The target is an HPr family phosphocarrier protein from Desulfobacterales: MRSPDMYSANVVVSNKLGLHARPAAQIAKRAERARAGVWLISGNEEADAKSVISILMLACQRGTVVTIRAEHRMDIEVLNNIKALIENDSL

The starting binder is a nanobody: QVQLQESGGGLVQPGGSLTLSCAASGYSIIDAEMGWFRQAPGKENEGVAAINPSGSSTTYADSVKGRFTISRDNAKDTVYLRMNSLKPEDTAIYYCASERYNPRIGENELYWGQGTQVTVSS

The two are predicted to dock like this:
């Protein structure tokens, strides 16, 4: 059984250039509104969604499946906003 | 005002070593996450290594694990990348990055250096 306070969603990176500096900055800006931790997971790597450097270190390319994980249920809206940013090819 | 100055790049043979330095001016790195990134000809910018403000947590790209070491000297406002067992695939311009939360605007501020060339060629 997973932690009752952890929420997650999978999303496919749609941006042609991947999660490069511009979308990484937008993700971090949204994540700063979270009450608790929000994470991006790709394979065995985790990044603090509040950190642009950490997001860039994931090296997520177009077509990569990223898991967004919120530590607290009150941050589901933040999770969904980040999901929409990653899905939107017009970034 | 804020400047990041990389140095230590150059030409080296495969299997060789280099240490890159990134000195910050107009800015204290004590509260900043620091990172090294690289861009090879015809390729996208790639993360190489990152280190948290205290130096207690480091992250490396899979392609450099075991060969590269990031470290920091907060008293000198300098971050380092020690590169061993260099391969032709490591040829790139290497950039230093600094990220610090600015509570005045509620956002992280991200700064980039100008880059230093590393060429690994026989």
């Amino acid at each position: 059984m997973r932690s009752p306070d952890m929420y997650s969603a999978n999303v496919v990176v749609s941006n042609k250039l991947g999660l490069h500096a511009r979308p990484a900055a937008q993700i971090a800006k949204r994540a700063e509104r979270a009450r608790a931790g929000v994470w991006l997971i790709s394979g065995n790597e985790e990044a603090d969604a509040k950190s642009v450097i950490s997001i860039l270190m994931l090296a997520c390319q177009r077509g990569t499946v990223v898991t967004i994980r919120a530590e607290h249920r009150m941050d589901i809206e933040v999770l969904n906003n980040i999901k929409a940013l990653i899905e939107n090819d017009s970034l | 005002q804020v400047q990041l100055q990389e140095s230590g790049g150059g030409l080296v043979q495969p299997g060789g070593s280099l240490t890159l330095s990134c000195a910050a001016s107009g800015y204290s790195i004590i509260d900043a996450e620091m990172g090294w990134f690289r861009q090879a000809p015809g390729k996208e910018n790639e993360g190489v290594a990152a280190i948290n403000p205290s130096g207690s947590s480091t992250t490396y790209a899979d392609s450099v694990k075991g060969r590269f070491t990031i470290s920091r000297d907060n008293a000198k406002d300098t971050v380092y990348l020690r590169m061993n067992s260099l391969k032709p695939e490591d040829t790139a311009i290497y950039y230093c990055a600094s990220e610090r939360y600015n509570p005045r605007i509620g956002e992280n501020e991200l700064y980039w250096g100008q880059g230093t060339q590393v060429t690994v060629s026989s």

The site spans two helical stretches of the target, A21 to E32 and V52 to M57, along with loop residues K50 and S51 and strand residues E45 and D48. Numbering is sequential along each chain and follows no antibody scheme. All complexes here are computed models, and the outcomes drawn from them are predictions rather than measurements.

## Design 1: positions 33 and 101

With E33L in CDR1 and Y101F in CDR3, predicted binding is stronger. The binder's E33 hydrogen-bonds to target S51 and S54 and lies against I53, whereas leucine keeps only the I53 contact. F101 only grazes target E32, where tyrosine rested. A nonpolar neighbour may suit I53, but the two effects cannot be separated. This design becomes the running best.

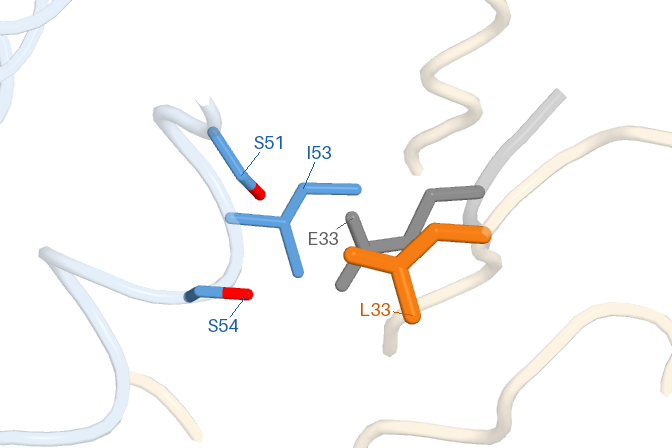
E33L beside target S51, I53 and S54, with the old side chain gray, the new one orange and target residues blue. In every panel, a dashed line is a polar contact in that particular model; the text follows the consensus of the predictions, so the two can differ.

## Design 2: positions 108 and 110

N108T and L110K, both in CDR3, make the nanobody much less likely to bind, by the model. Threonine loses asparagine's hydrogen bonds to target E32 and the K50 backbone. Lysine forms a salt bridge with E32 but gives up leucine's contacts with V52 and I53. The new ion pair apparently cannot repay these losses, and the pair is discarded.

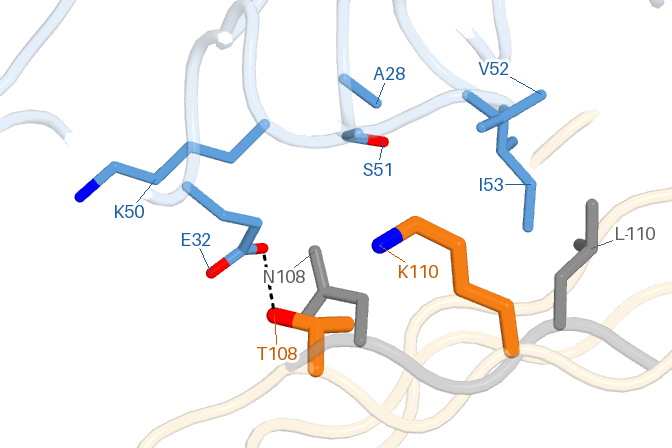
L110K and N108T near target E32, K50, V52 and I53.

## Design 3: positions 98 and 107

The modelled interface deteriorates with S98D and E107L in CDR3. Either residue at 98 only brushes target I53, while L107 meets E32 more fully than glutamate did. Framework F37 loses target M57. These shifts offer no clear explanation, and Design 1 stays ahead.

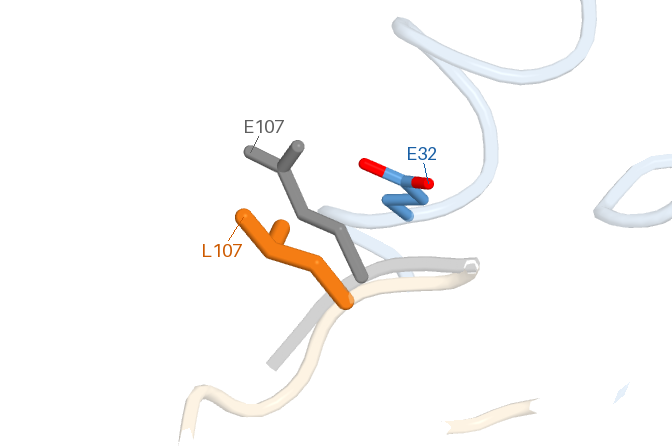
E107L beside target E32.

## Design 4: positions 33 and 59

L33S, combined with T59V in CDR2, is predicted to impair binding. Serine hardly reaches target S51 and I53, while valine keeps threonine's contact with M57. The binder's L110 also loses target V52. Reduced cover over I53 is a plausible cause, and neither change is kept.

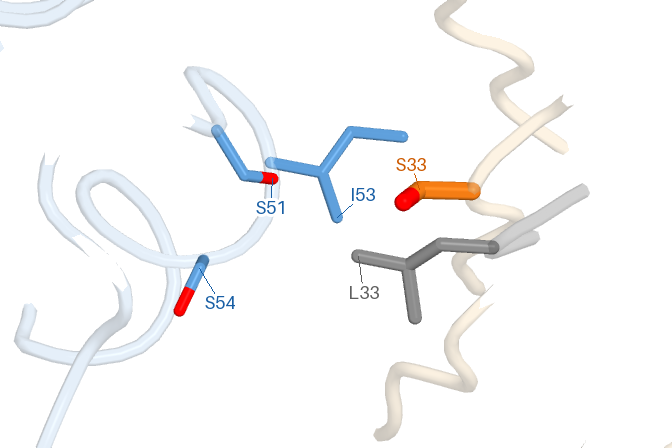
L33S with target S51, I53 and S54.

## Design 5: positions 33 and 108

L33W and N108F improve the modelled interface. Tryptophan trades leucine's I53 contact for a span across target D48, S51 and S54. Phenylalanine replaces the hydrogen bonds to E32 and the K50 backbone with packing against A28, K29, E32 and V52.

Lysine and glutamate have nonpolar stems, so even a charged helix face can seat a ring. Both aromatics probably bury more surface, though their shares are unknown. This is the new running best.

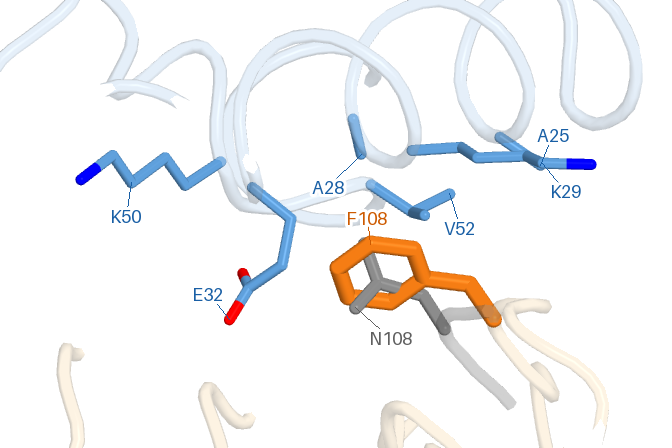
N108F among target A28, K29, E32 and V52, with the old binder laid onto the new pose.

## Design 6: positions 50 and 99

Predicted binding is far weaker with A50I in CDR2 and E99P in CDR3, and the model finds no reliable placement. In the running best, A50 touches target M57, and E99 hydrogen-bonds to S51 and the backbone of V52 and I53. A carboxylate suits the exposed backbone amides at the start of a helix, and proline cannot take that role. Isoleucine may also crowd M57. Both are dropped.

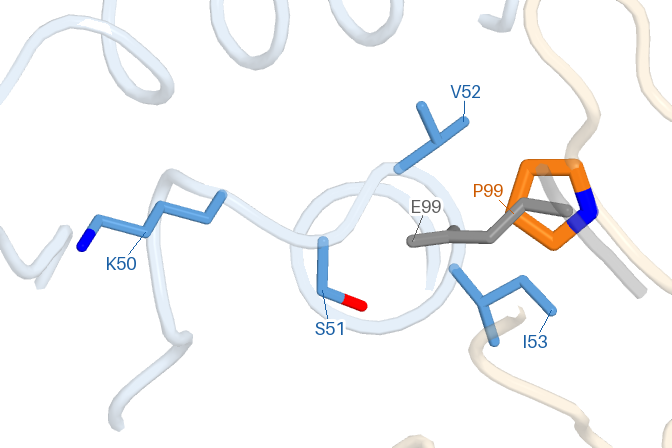
E99P beside target S51, V52 and I53.

## Design 7: positions 33 and 108

W33M with F108D is predicted to impair binding severely. Methionine touches target I53 in place of D48, S51 and S54. Aspartate forfeits the ring's helix contacts and sets a negative charge near target E32. Lost packing and repulsion probably compound each other, so the aromatics stay.

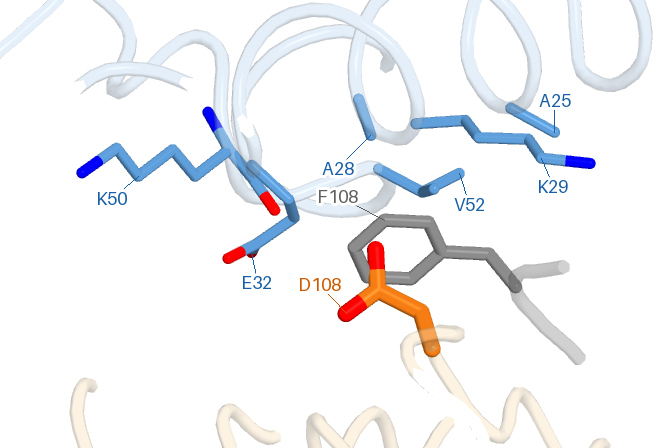
F108D facing target A28, K29, E32 and V52.

## Design 8: positions 34 and 35

After M34L and G35Y in CDR1, the binder is far less likely to bind, by the model. Both original residues lie at the edge of contact with target I53, and the variant has no dependable pose. Glycine may leave room that a side chain would obstruct. Design 5 stands.

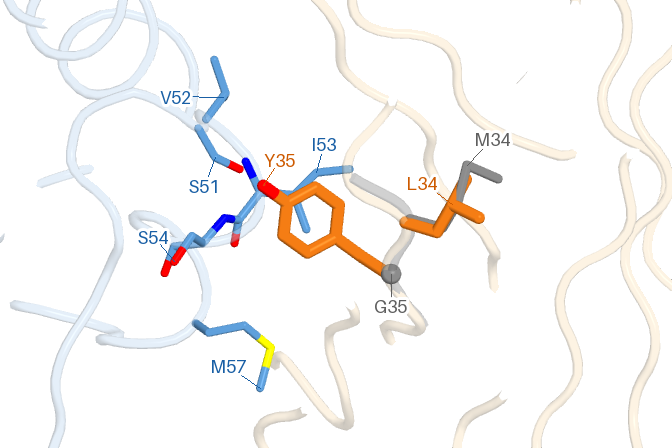
G35Y and M34L near target I53, S54 and M57, with the variant laid onto the earlier pose.

## Design 9: positions 35 and 107

G35D and E107W greatly weaken predicted binding and are set aside. The model cannot place the binder with confidence. Aspartate would bring charge close to nonpolar target I53, while tryptophan cannot reproduce E107's salt bridge with target K29. Either could be responsible.

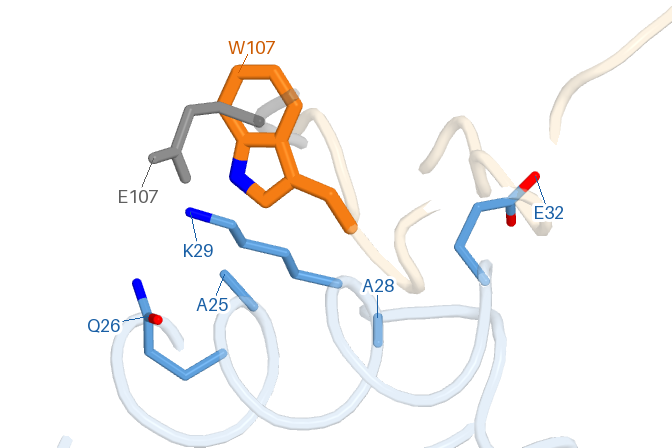
E107W near target A25, Q26 and K29, with the variant laid onto the earlier pose.

## Design 10: positions 34 and 35

With M34V and G35F, the modelled interface deteriorates sharply, leaving no trustworthy arrangement, and the running best is unchanged. Tyrosine, aspartate and phenylalanine at 35 all accompany this result. That suggests a lack of space near target I53, although each comes with a second change.

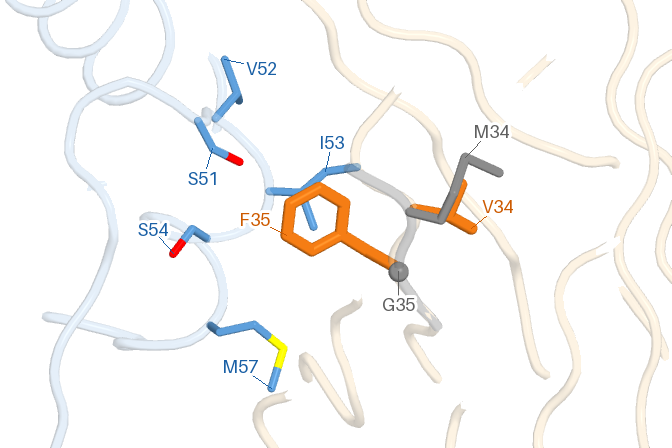
G35F and M34V near target I53, S54 and M57, with the variant laid onto the earlier pose.

## Design 11: positions 59 and 99

T59P and E99Y leave predicted binding much weaker, with the pose unresolved. Tyrosine is bulky and lacks the carboxylate that engages target S51 and the V52 and I53 backbone. Proline could also distort the binder where T59 meets target M57. Neither is carried forward.

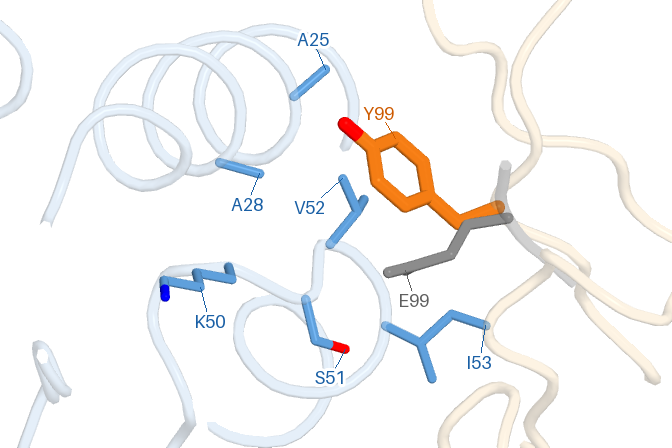
E99Y near target K50, S51, V52 and I53.

## Design 12: positions 33 and 101

Restoring the starting residues through W33E and F101Y makes binding much less likely, by the model. Glutamate touches target S51 and I53 without tryptophan's reach to D48 and S54, while either ring at 101 meets E32. The binder's T59 loses target M57, and L110 loses V52. F108 is still present, so it cannot sustain the predicted gain alone. Design 5 is retained.

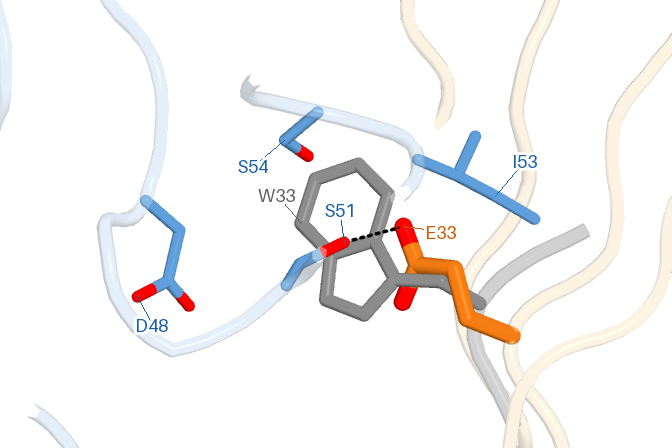
W33E with target D48, S51, I53 and S54.

## Design 13: positions 101 and 110

F101S and L110G cause a steep fall in predicted binding and are discarded. Neither small residue holds a lasting contact, whereas F101 met target E32 and L110 covered V52 and I53. The binder's E107 and F108 also lose their hold on target K29, suggesting that the larger side chains help seat the whole of CDR3.

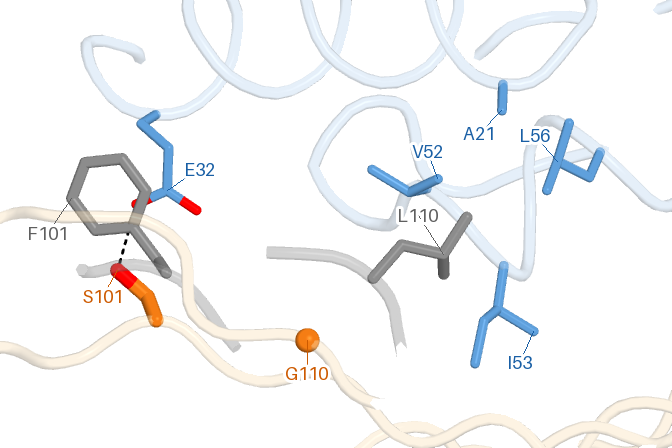
L110G and F101S with target E32, V52 and I53.

## Design 14: positions 97 and 106

A97I and G106E in CDR3 leave predicted binding about the same. Isoleucine reaches target I53 more fully than alanine, but the binder's F37 loses that contact, so one may simply replace the other. G106 only skims target K29, and glutamate adds a salt bridge with R33. With no net gain, the running best stays.

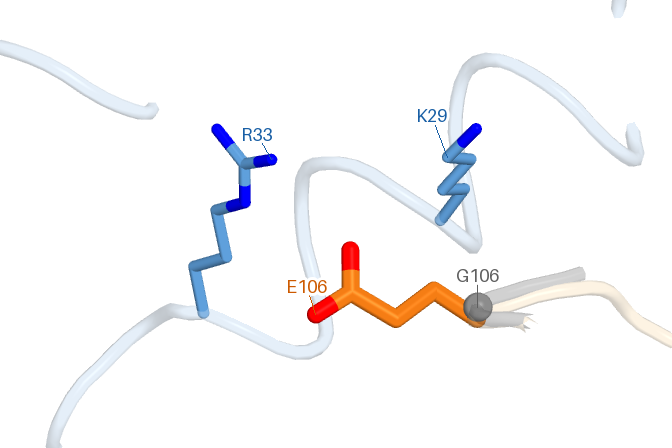
G106E beside target K29 and R33.

## Design 15: positions 98 and 110

The nanobody carrying S98Y and L110D is much less likely to bind, by the model, and has no convincing placement. Aspartate puts charge where leucine covered target V52 and I53, a probable penalty. Tyrosine adds bulk at a position that scarcely touched I53. Neither change is adopted.

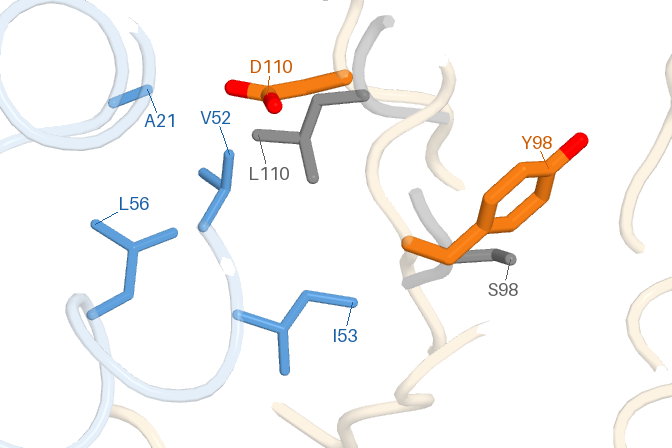
L110D and S98Y near target V52, I53 and L56, with the variant laid onto the earlier pose.

## Design 16: positions 99 and 110

E99G together with L110S is predicted to impair binding drastically. The pair removes both the hydrogen-bonding carboxylate and a nonpolar partner of target V52 and I53. That double loss may explain why no reliable pose emerges, and Design 5 remains in place.

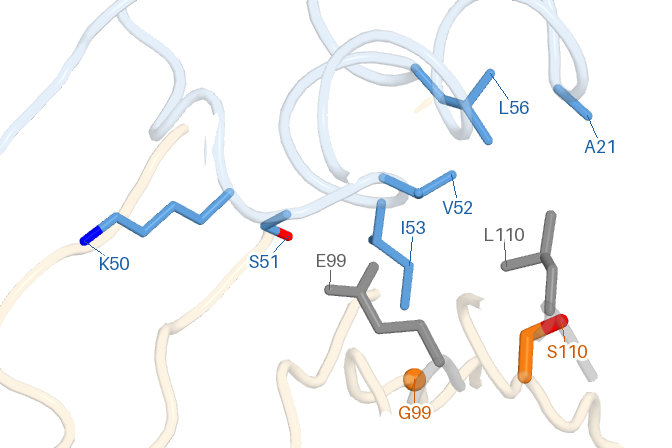
E99G and L110S around target S51, V52 and I53.

## Design 17: positions 99 and 101

Predicted binding is far weaker with E99N and F101R. Shorter, neutral asparagine keeps the hydrogen bond to the target's V52 backbone but loses those to S51 and I53. Arginine gains a salt bridge with target E32, while the binder's A50 and T59 lose M57. A partial hydrogen-bond network seems insufficient, though arginine may share the blame. Both are rejected.

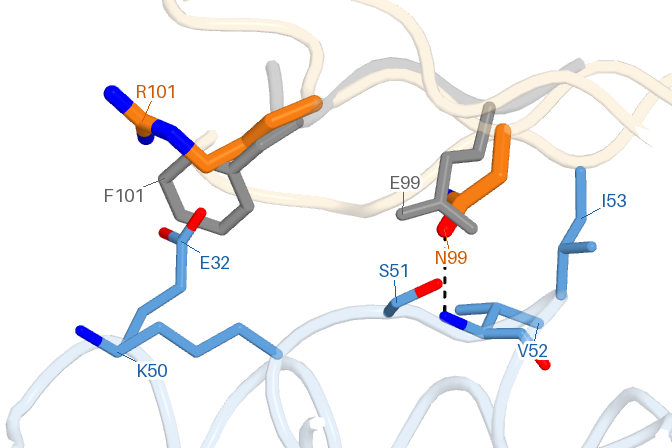
E99N and F101R with target E32, S51, V52 and I53.

## Design 18: positions 97 and 106

A97L and G106R make little difference to the modelled interface and are not kept. Leucine, like isoleucine, gains target I53 as the binder's F37 loses it. Arginine lies against target R33 despite their like charges. Since opposite charges at 106 give similar outcomes, this edge of the site appears tolerant.

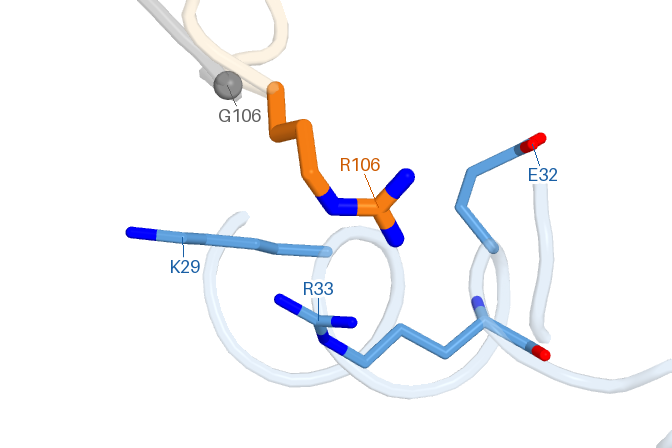
G106R near target K29, E32 and R33.

## What the predictions favor

The best overall is Design 5, which carries E33W, Y101F and N108F and is predicted to bind far more strongly than the start: QVQLQESGGGLVQPGGSLTLSCAASGYSIIDAWMGWFRQAPGKENEGVAAINPSGSSTTYADSVKGRFTISRDNAKDTVYLRMNSLKPEDTAIYYCASERFNPRIGEFELYWGQGTQVTVSS

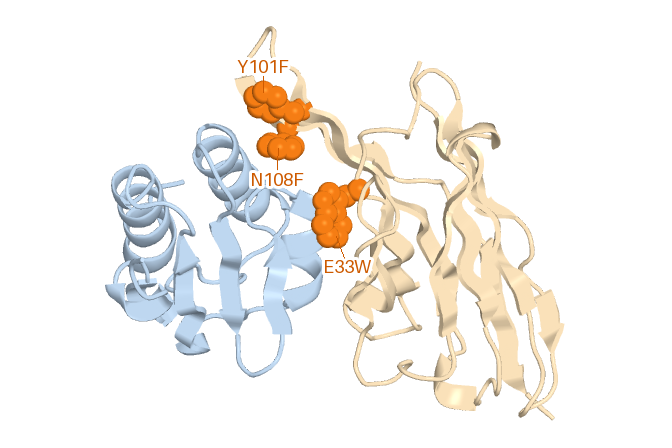
The final complex, with the target pale blue, the binder pale orange and side chains that differ from the start as orange spheres.

Because the changes come in pairs, preferences at single positions remain inferences. The predictions favor glutamate at binder position 99, bonded to target S51 and the V52 and I53 backbone. They favor nonpolar cover for target V52, I53, L56 and M57, supplied by the binder's L110, F37 and A50 and helped by T59. Aromatics flank this centre, with W33 across target D48, S51 and S54, F108 against A28, K29, E32 and V52, and F101 beside E32. The binder's E107 and K65 form salt bridges with target K29 and E45, respectively.

The models argue against replacing E99, adding a side chain at G35, putting small or charged residues at 110, or placing an acid at 108. Extra bulk at 97 and charge at 106 bring no predicted benefit, and a new salt bridge to target E32 does not appear to compensate for lost packing or hydrogen bonds.